# Nanobody variants against a stage 0 sporulation protein A homolog

The target is the stage 0 sporulation protein A homolog from Thermoanaerobacteraceae.

Target sequence: MSKILVVDDNKGICNLIEEIFRIDGHEVRSYTDISHFMEEIEDFVPDVGIFDLSMAKDMVKIINKVKRIHPNMKGIVMSADEPTEPLKNLPFIAKPFDILELKKLVYENLKQEMAV

Starting nanobody, numbered sequentially along its chain: QVQLVETGGGLVQPGGSLRLSCTASGFELILAMVNWVRQAPGKGLEWLSGITGILGITYYADSVKGRFTISRDNAKNTLYLQMNSLQPDDTAVYFCAKSTYYVTSSGVVTPMDIWGQGTQVTVSS

Predicted complex (target, then binder):
Amino acid sequence: MSKILVVDDNKGICNLIEEIFRIDGHEVRSYTDISHFMEEIEDFVPDVGIFDLSMAKDMVKIINKVKRIHPNMKGIVMSADEPTEPLKNLPFIAKPFDILELKKLVYENLKQEMAV
Amino acid sequence: QVQLVETGGGLVQPGGSLRLSCTASGFELILAMVNWVRQAPGKGLEWLSGITGILGITYYADSVKGRFTISRDNAKNTLYLQMNSLQPDDTAVYFCAKSTYYVTSSGVVTPMDIWGQGTQVTVSS
Repeated sequence: MSKILVVDDNKGICNLIEEIFRIDGHEVRSYTDISHFMEEIEDFVPDVGIFDLSMAKDMVKIINKVKRIHPNMKGIVMSADEPTEPLKNLPFIAKPFDILELKKLVYENLKQEMAV
Repeated sequence: QVQLVETGGGLVQPGGSLRLSCTASGFELILAMVNWVRQAPGKGLEWLSGITGILGITYYADSVKGRFTISRDNAKNTLYLQMNSLQPDDTAVYFCAKSTYYVTSSGVVTPMDIWGQGTQVTVSS
């Protein structure tokens, strides 16, 4: 059981990610609006955050702020291109991708949740 | 290796019923969208029905809604198509196909990328 955060402005992407992890018993919160997300993030402590880099021009700054609020959160970036600069060390997945590749990447970052 | 194998095709009289099966190996049906598609003689592919992985939500083409029922048995990793009220224009090769959920910059797409060999259904008096 883990807490998963998804931030992507496409509702269909959010819905798919919610579905694929909720069936495994995880708590998932997704946000398509940065302002709504930032209002709620202090009240939700995610184990993994999945962020669409193209959602806002300041997304790098937003991700870094969330990591300061929740320093134990593992960040994963969804992006059309490989991240550079301060995000280059985060796990990333390049769009387009198979949703099962994201599922695998999330579990690799959770480790203790997938004993077998 | 990922495989789909269809069975249950055959000859049936108009008005009859037939149940097709599709057994999956190399992946779990609950983790994919799986579909039934047919190809009538001299025609293109026609999507008939699909079932989503985790929630098991079913979808039907208008041409078969009310006559065909998609279902699956997760313990057997097997997809079914129950076909009722069959007519001669239902004659076709029937395929099961796995859709992959791809996340793109524009949203989610579900191309059918793994196909079975097909099973012939012939509706004739």

Every structure and binding effect described here is computed rather than measured.

## Contacts across the three binding loops

The first candidate carries L31D in the nanobody's first binding loop, CDR1. Benchmarked against the starting design, it ranks about equally for predicted binding. Leu31 only grazes target Leu100 and Lys103, while Asp31 rests against Leu100 without forming a salt bridge to the lysine. The starting design remains the current lead.

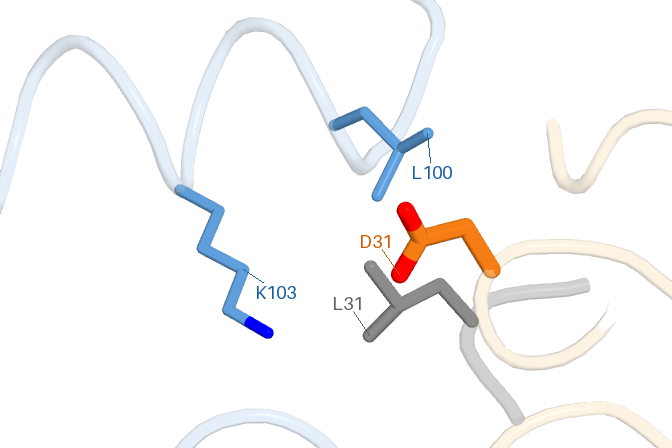
L31D beside target Leu100 and Lys103, with the old side chain in gray, the new one in orange and target residues in blue. Each close-up shows one of several predicted models, with close polar atoms joined by dashes; the description keeps to bonds found in a majority of the models.

The next candidate combines I54D in CDR2 with G107L in CDR3. Following these changes, predicted binding is sharply reduced. In the lead, Ile54 lies against Glu19 and Ile23 on a target helix, and Gly107 brushes target Asn10 and Ile13. The variant cannot be placed reliably, so its contacts are unknown. Aspartate might repel Glu19, or leucine might crowd the space beside the glycine. Neither change is kept.

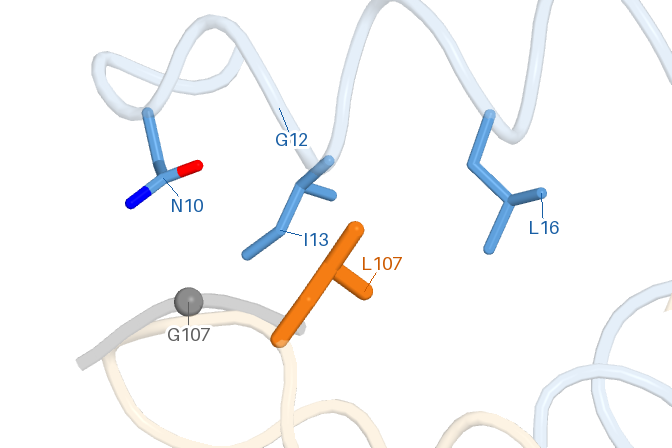
G107L with target Asn10, Gly12, Ile13 and Leu16.

Once T104E is made in CDR3, the modelled interaction with the target is undermined. Thr104 sits against Pro96 in a target loop, whereas the glutamate variant has no dependable bound arrangement. A long, charged side chain may be a poor partner for the nonpolar proline ring. The lead keeps its threonine.

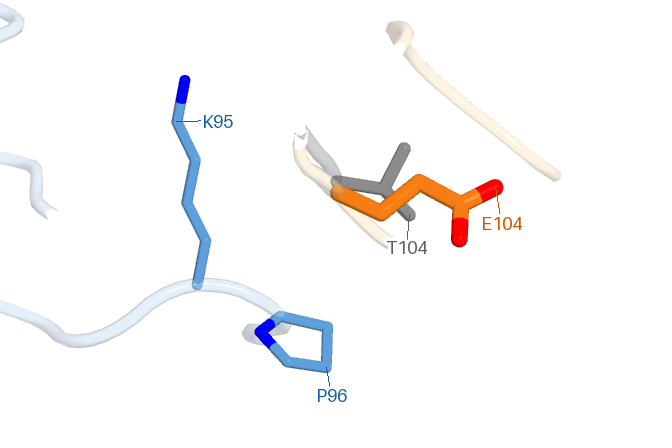
T104E near target Lys95 and Pro96.

Applied together to the current lead, I54K and V108L are predicted to disfavor binding. Lys54 meets target Glu19 and Ile23 as isoleucine does, but gains no salt bridge. In CDR3, Val108 contacts target Ile13 and Leu16, while Leu108 retains only Leu16. The backbone hydrogen bond from binder Ser106 to target Asn10 also disappears. The larger leucine may shift this stretch of loop, although either change could be responsible, and both are dropped.

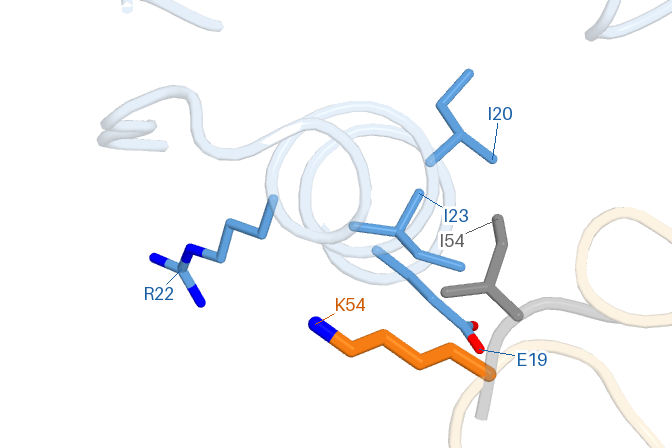
I54K with target Glu19, Ile20, Arg22 and Ile23.

Benchmarked against the current lead, the CDR2 variant I57R ranks about the same for computed binding. Neither Ile57 nor Arg57 makes a lasting contact with the target in this setting, which probably explains why such different side chains fare alike. The lead is unchanged.

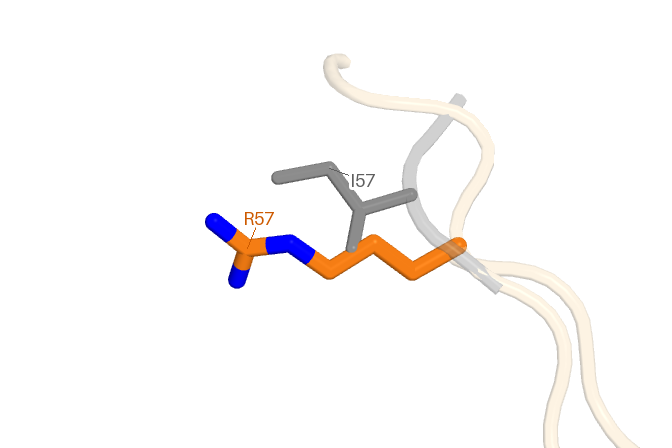
I57R, with no target residue near enough to be drawn.

Following T104V and S106F, both in CDR3, predicted binding falls steeply. The lead uses Thr104 to contact target Pro96 and Ser106 to make the backbone hydrogen bond with target Asn10. The candidate yields no trustworthy complex for comparison. It loses two hydroxyl groups and gains a bulky ring, any of which might disturb the loop, and it is set aside.

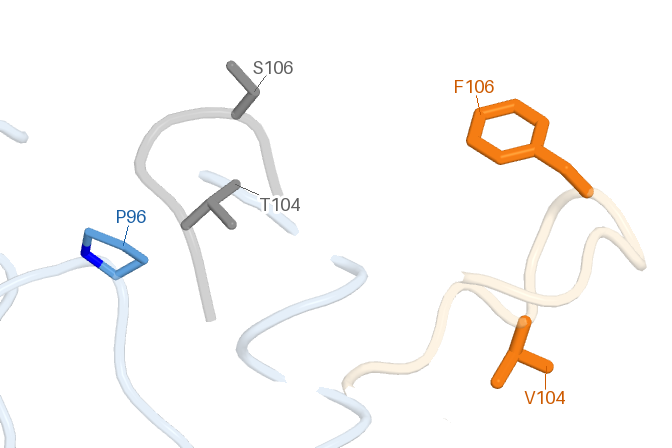
T104V and S106F laid onto the earlier design's pose, beside target Pro96.

## CDR1, CDR2 and the target helices

Once I54L is made, the modelled interaction is preserved much as in the current lead. Ile54 rests on target Glu19 and Ile23, while Leu54 lightly touches those two and Ile20. The side chains share their size and hydrophobic character, and moving the branch point seems to matter little. Isoleucine stays.

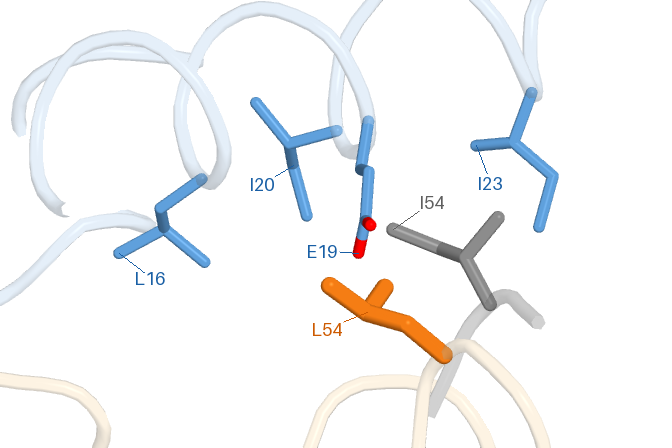
I54L with target Leu16, Glu19, Ile20 and Ile23.

Applied to the current lead, I54W is predicted to favor binding. Where Ile54 meets target Glu19 and Ile23, Trp54 lies against target Ile20, Ile23 and Leu100. Its broad indole ring appears to span hydrophobic residues from two helical segments, a reach that isoleucine, leucine and lysine do not show. This candidate becomes the lead.

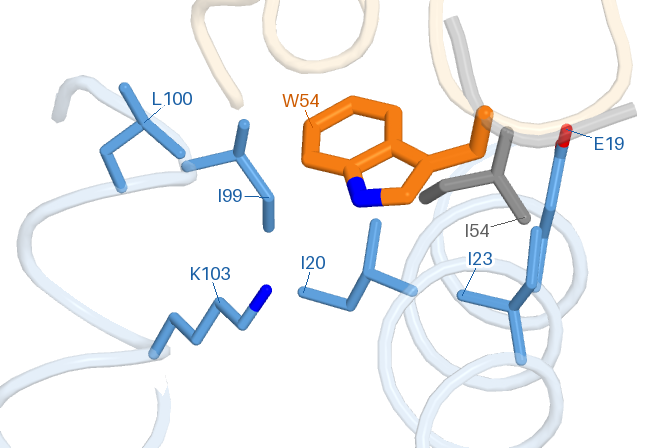
I54W among target Glu19, Ile20, Ile23, Ile99, Leu100 and Lys103.

The next candidate makes L31D on the Trp54 background. Benchmarked against the current lead, it ranks higher for predicted binding. Leu31 now sits against target Leu100, and Asp31 keeps that contact while adding a salt bridge to target Lys103. The same change is neutral in the starting design, so Trp54 may position CDR1 where the opposite charges can pair. A substitution's value can depend on the rest of the sequence. Asp31 is carried forward.

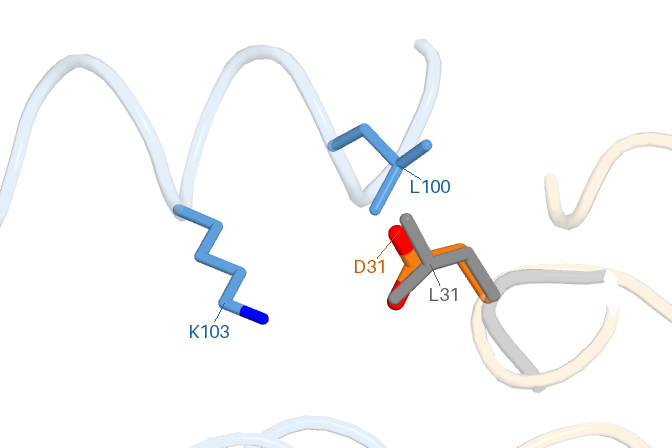
L31D with target Leu100 and Lys103.

Following I30Y in CDR1 and I57R in CDR2, predicted binding is enhanced. Tyr30, like Ile30, only skims target Ile23. Arg57 forms a salt bridge with target Glu19, where Ile57 has no steady partner. Nearby, binder Leu55 gains packing against Ile23, and Trp54 gives up an apparently marginal contact with Glu19. The salt bridge is a plausible explanation, but neither change is tested alone on this background. Both enter the lead.

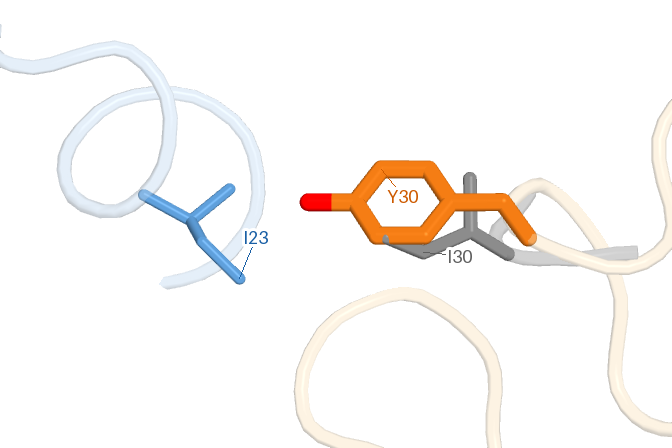
I30Y beside target Ile23.

## CDR3 along the target loop, with position 55 in CDR2

Once L55G and Y101I are made, the modelled interaction is severely undermined. Leu55 contacts target Glu19 and Ile23 and makes a backbone hydrogen bond to Glu19, whereas Gly55 merely grazes Ile23. Binder Trp54 also trades its Ile23 contact for Glu19. Ile101 keeps the tyrosine's packing against target Leu16 and Ile99, along with its main-chain hydrogen bond to Ile99. The visible losses are in CDR2, but that does not establish them as the cause. Neither change is retained.

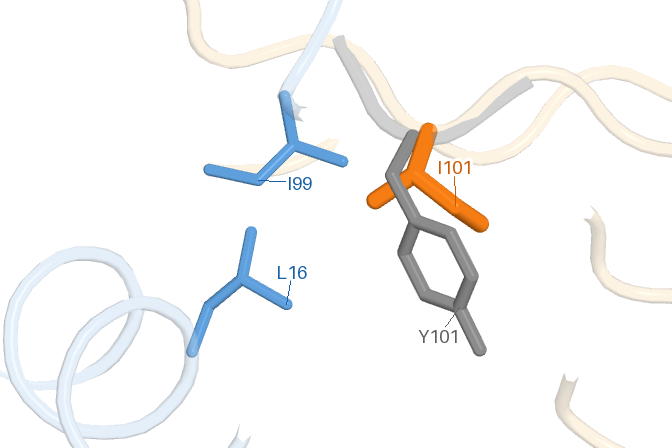
Y101I with target Leu16 and Ile99.

Applied alone to the current lead, Y101L strongly disfavors computed binding. Leu101 has the same target partners as Tyr101, Leu16 and Ile99, and the same backbone hydrogen bond. Elsewhere, binder Leu55 loses target Ile23, while Asp31 regains a salt bridge to target Lys103 that has lapsed in the lead. These contacts do not explain so large a drop. Perhaps the aromatic ring fills the site better than a smaller aliphatic group, which would also fit the Y101I candidate. Tyrosine stays.

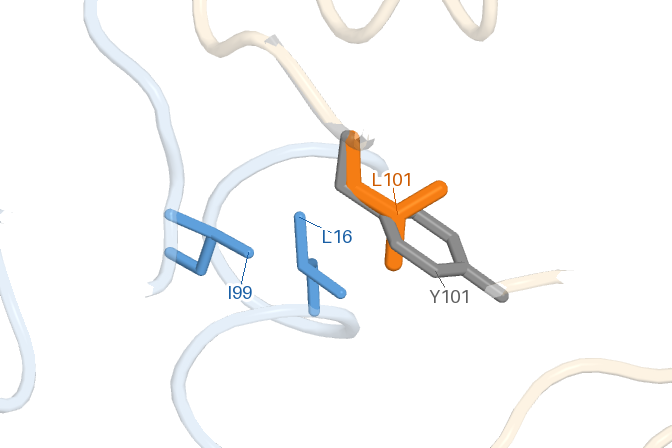
Y101L beside target Leu16 and Ile99.

Benchmarked against the current lead, the G107Q variant ranks lower for predicted binding. Glycine and glutamine both just brush target Asn10 and Ile13, so the contacts offer no explanation. Glycine can adopt backbone angles that other residues find costly, and a need for that freedom would fit both this result and the G107L candidate. Gly107 is kept.

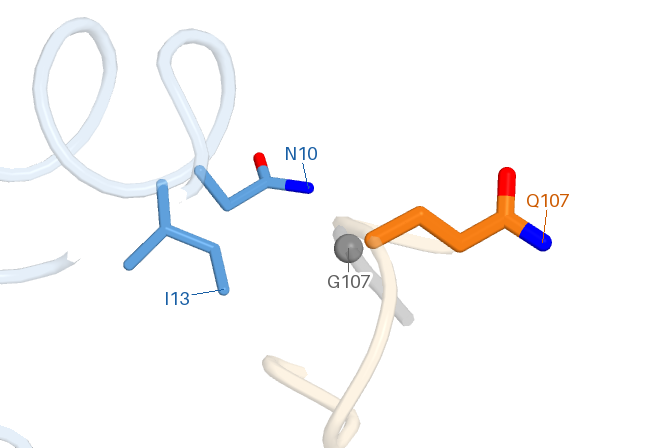
G107Q near target Asn10 and Ile13.

Following Y102K and V103I, predicted binding is reduced. Tyr102 lies against target Phe97 and Asp98, while Lys102 holds only Phe97. Ile103 preserves the valine's contacts with target Ile13 and Phe97, including the main-chain hydrogen bond to Phe97, and adds target Ile17, Lys95 and Ile99. Meanwhile, binder Leu55 loses its hydrogen bond to target Glu19. Extra contacts at one position do not guarantee a better design, and this pair leaves the individual effects unresolved. The lead stands.

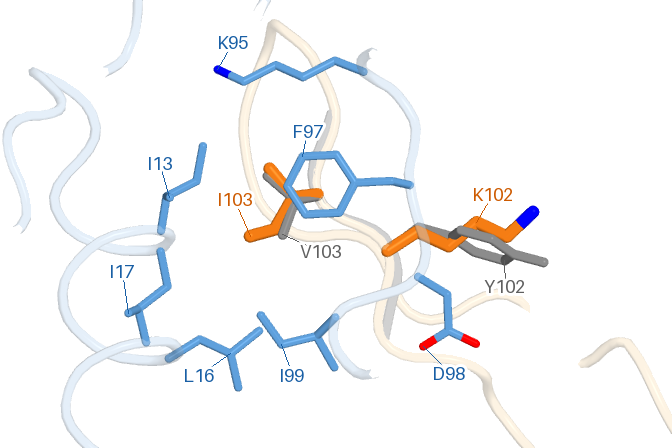
Y102K and V103I with target Ile13, Leu16, Ile17, Lys95, Phe97, Asp98 and Ile99.

Once L55G and Y102M are made, the modelled interaction is weakened. Gly55 keeps the backbone hydrogen bond to target Glu19 but loses the leucine's packing against Glu19 and Ile23. Met102 retains target Phe97 and Asp98 and adds Pro96, and binder Val103 picks up target Ile99. Lost packing at position 55 would fit both L55G candidates, although each also replaces a tyrosine. Neither change goes forward.

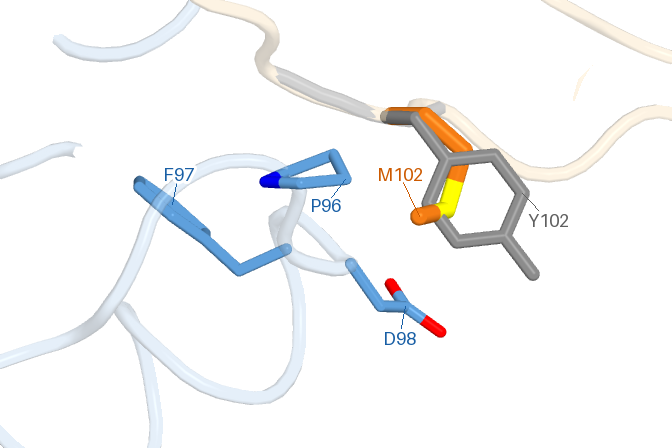
Y102M with target Pro96, Phe97 and Asp98.

## CDR3 position 108 against the target helix

Applied to the current lead, V108N is predicted to disfavor binding heavily. Val108 nestles against target Ile13 and Leu16, while the asparagine variant has no reliable placement on the target. Asparagine is close to valine in size, so the likely difficulty is a polar amide facing a hydrophobic patch that offers it no hydrogen-bond partner. Valine remains.

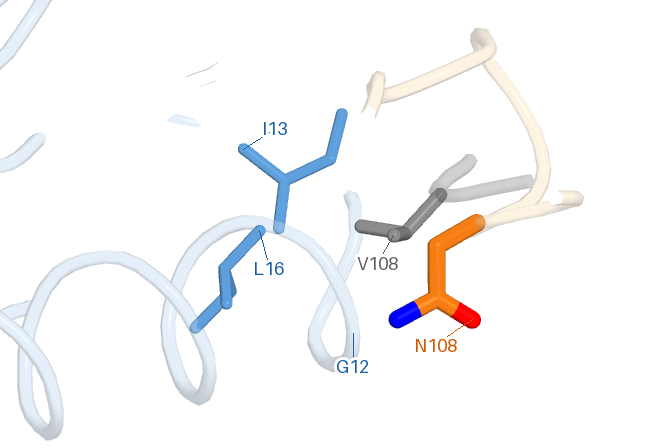
V108N laid onto the earlier design's pose, with target Gly12, Ile13 and Leu16.

Benchmarked against the current lead, the V108W variant ranks far lower for predicted binding. Its bound arrangement is too uncertain to show what replaces the valine's contacts with target Ile13 and Leu16. Tryptophan is hydrophobic but probably too large here, a reading consistent with the candidate containing V108L. The change is not kept.

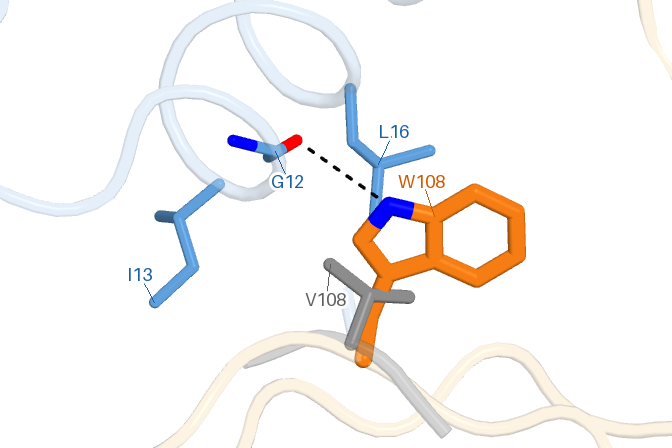
V108W beside target Gly12, Ile13 and Leu16.

## The whole interface

The best design overall carries I30Y, L31D, I54W and I57R. It ranks far above the starting nanobody for predicted binding, and its interface is modelled with confidence.

Final sequence: QVQLVETGGGLVQPGGSLRLSCTASGFELYDAMVNWVRQAPGKGLEWLSGITGWLGRTYYADSVKGRFTISRDNAKNTLYLQMNSLQPDDTAVYFCAKSTYYVTSSGVVTPMDIWGQGTQVTVSS

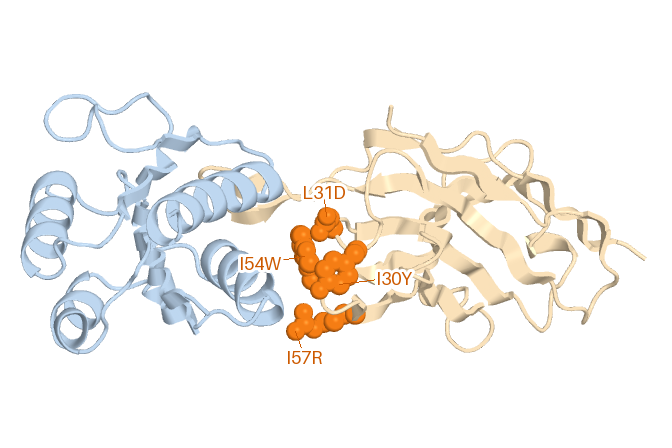
The final complex, with the target in pale blue, the binder in pale orange and the side chains that differ from the start as orange spheres.

The predictions favor a CDR3 that runs along target Pro96 to Ile99, held by main-chain hydrogen bonds from binder Tyr101 to Ile99 and from binder Val103 to Phe97. The binder's Thr100, Tyr102 and Thr104 add packing along that stretch, and Ser106 links to target Asn10. The clearest side-chain preferences are tyrosine over leucine at 101, threonine over glutamate at 104, glycine at 107, and a compact hydrophobic valine at 108. Support for keeping Tyr102, Val103 and Ser106 is less direct, since they are changed only in pairs.

Against the target helices, the models favor a large aromatic residue at binder position 54, beside a hydrophobic Leu55, to cover target Ile20 and Ile23. With Trp54 present, they also favor an acidic residue at 31, although its salt bridge to target Lys103 comes and goes and is absent from the final model. A basic Arg57 complements target Glu19, with a predicted benefit seen only together with Tyr30.

The predictions argue against a polar or bulky residue at 108, a longer side chain at 107, negative charge at 104, and loss of the ring at 101. Overall, they favor preserving the fit of CDR3 while adding hydrophobic coverage and complementary charge through CDR1 and CDR2.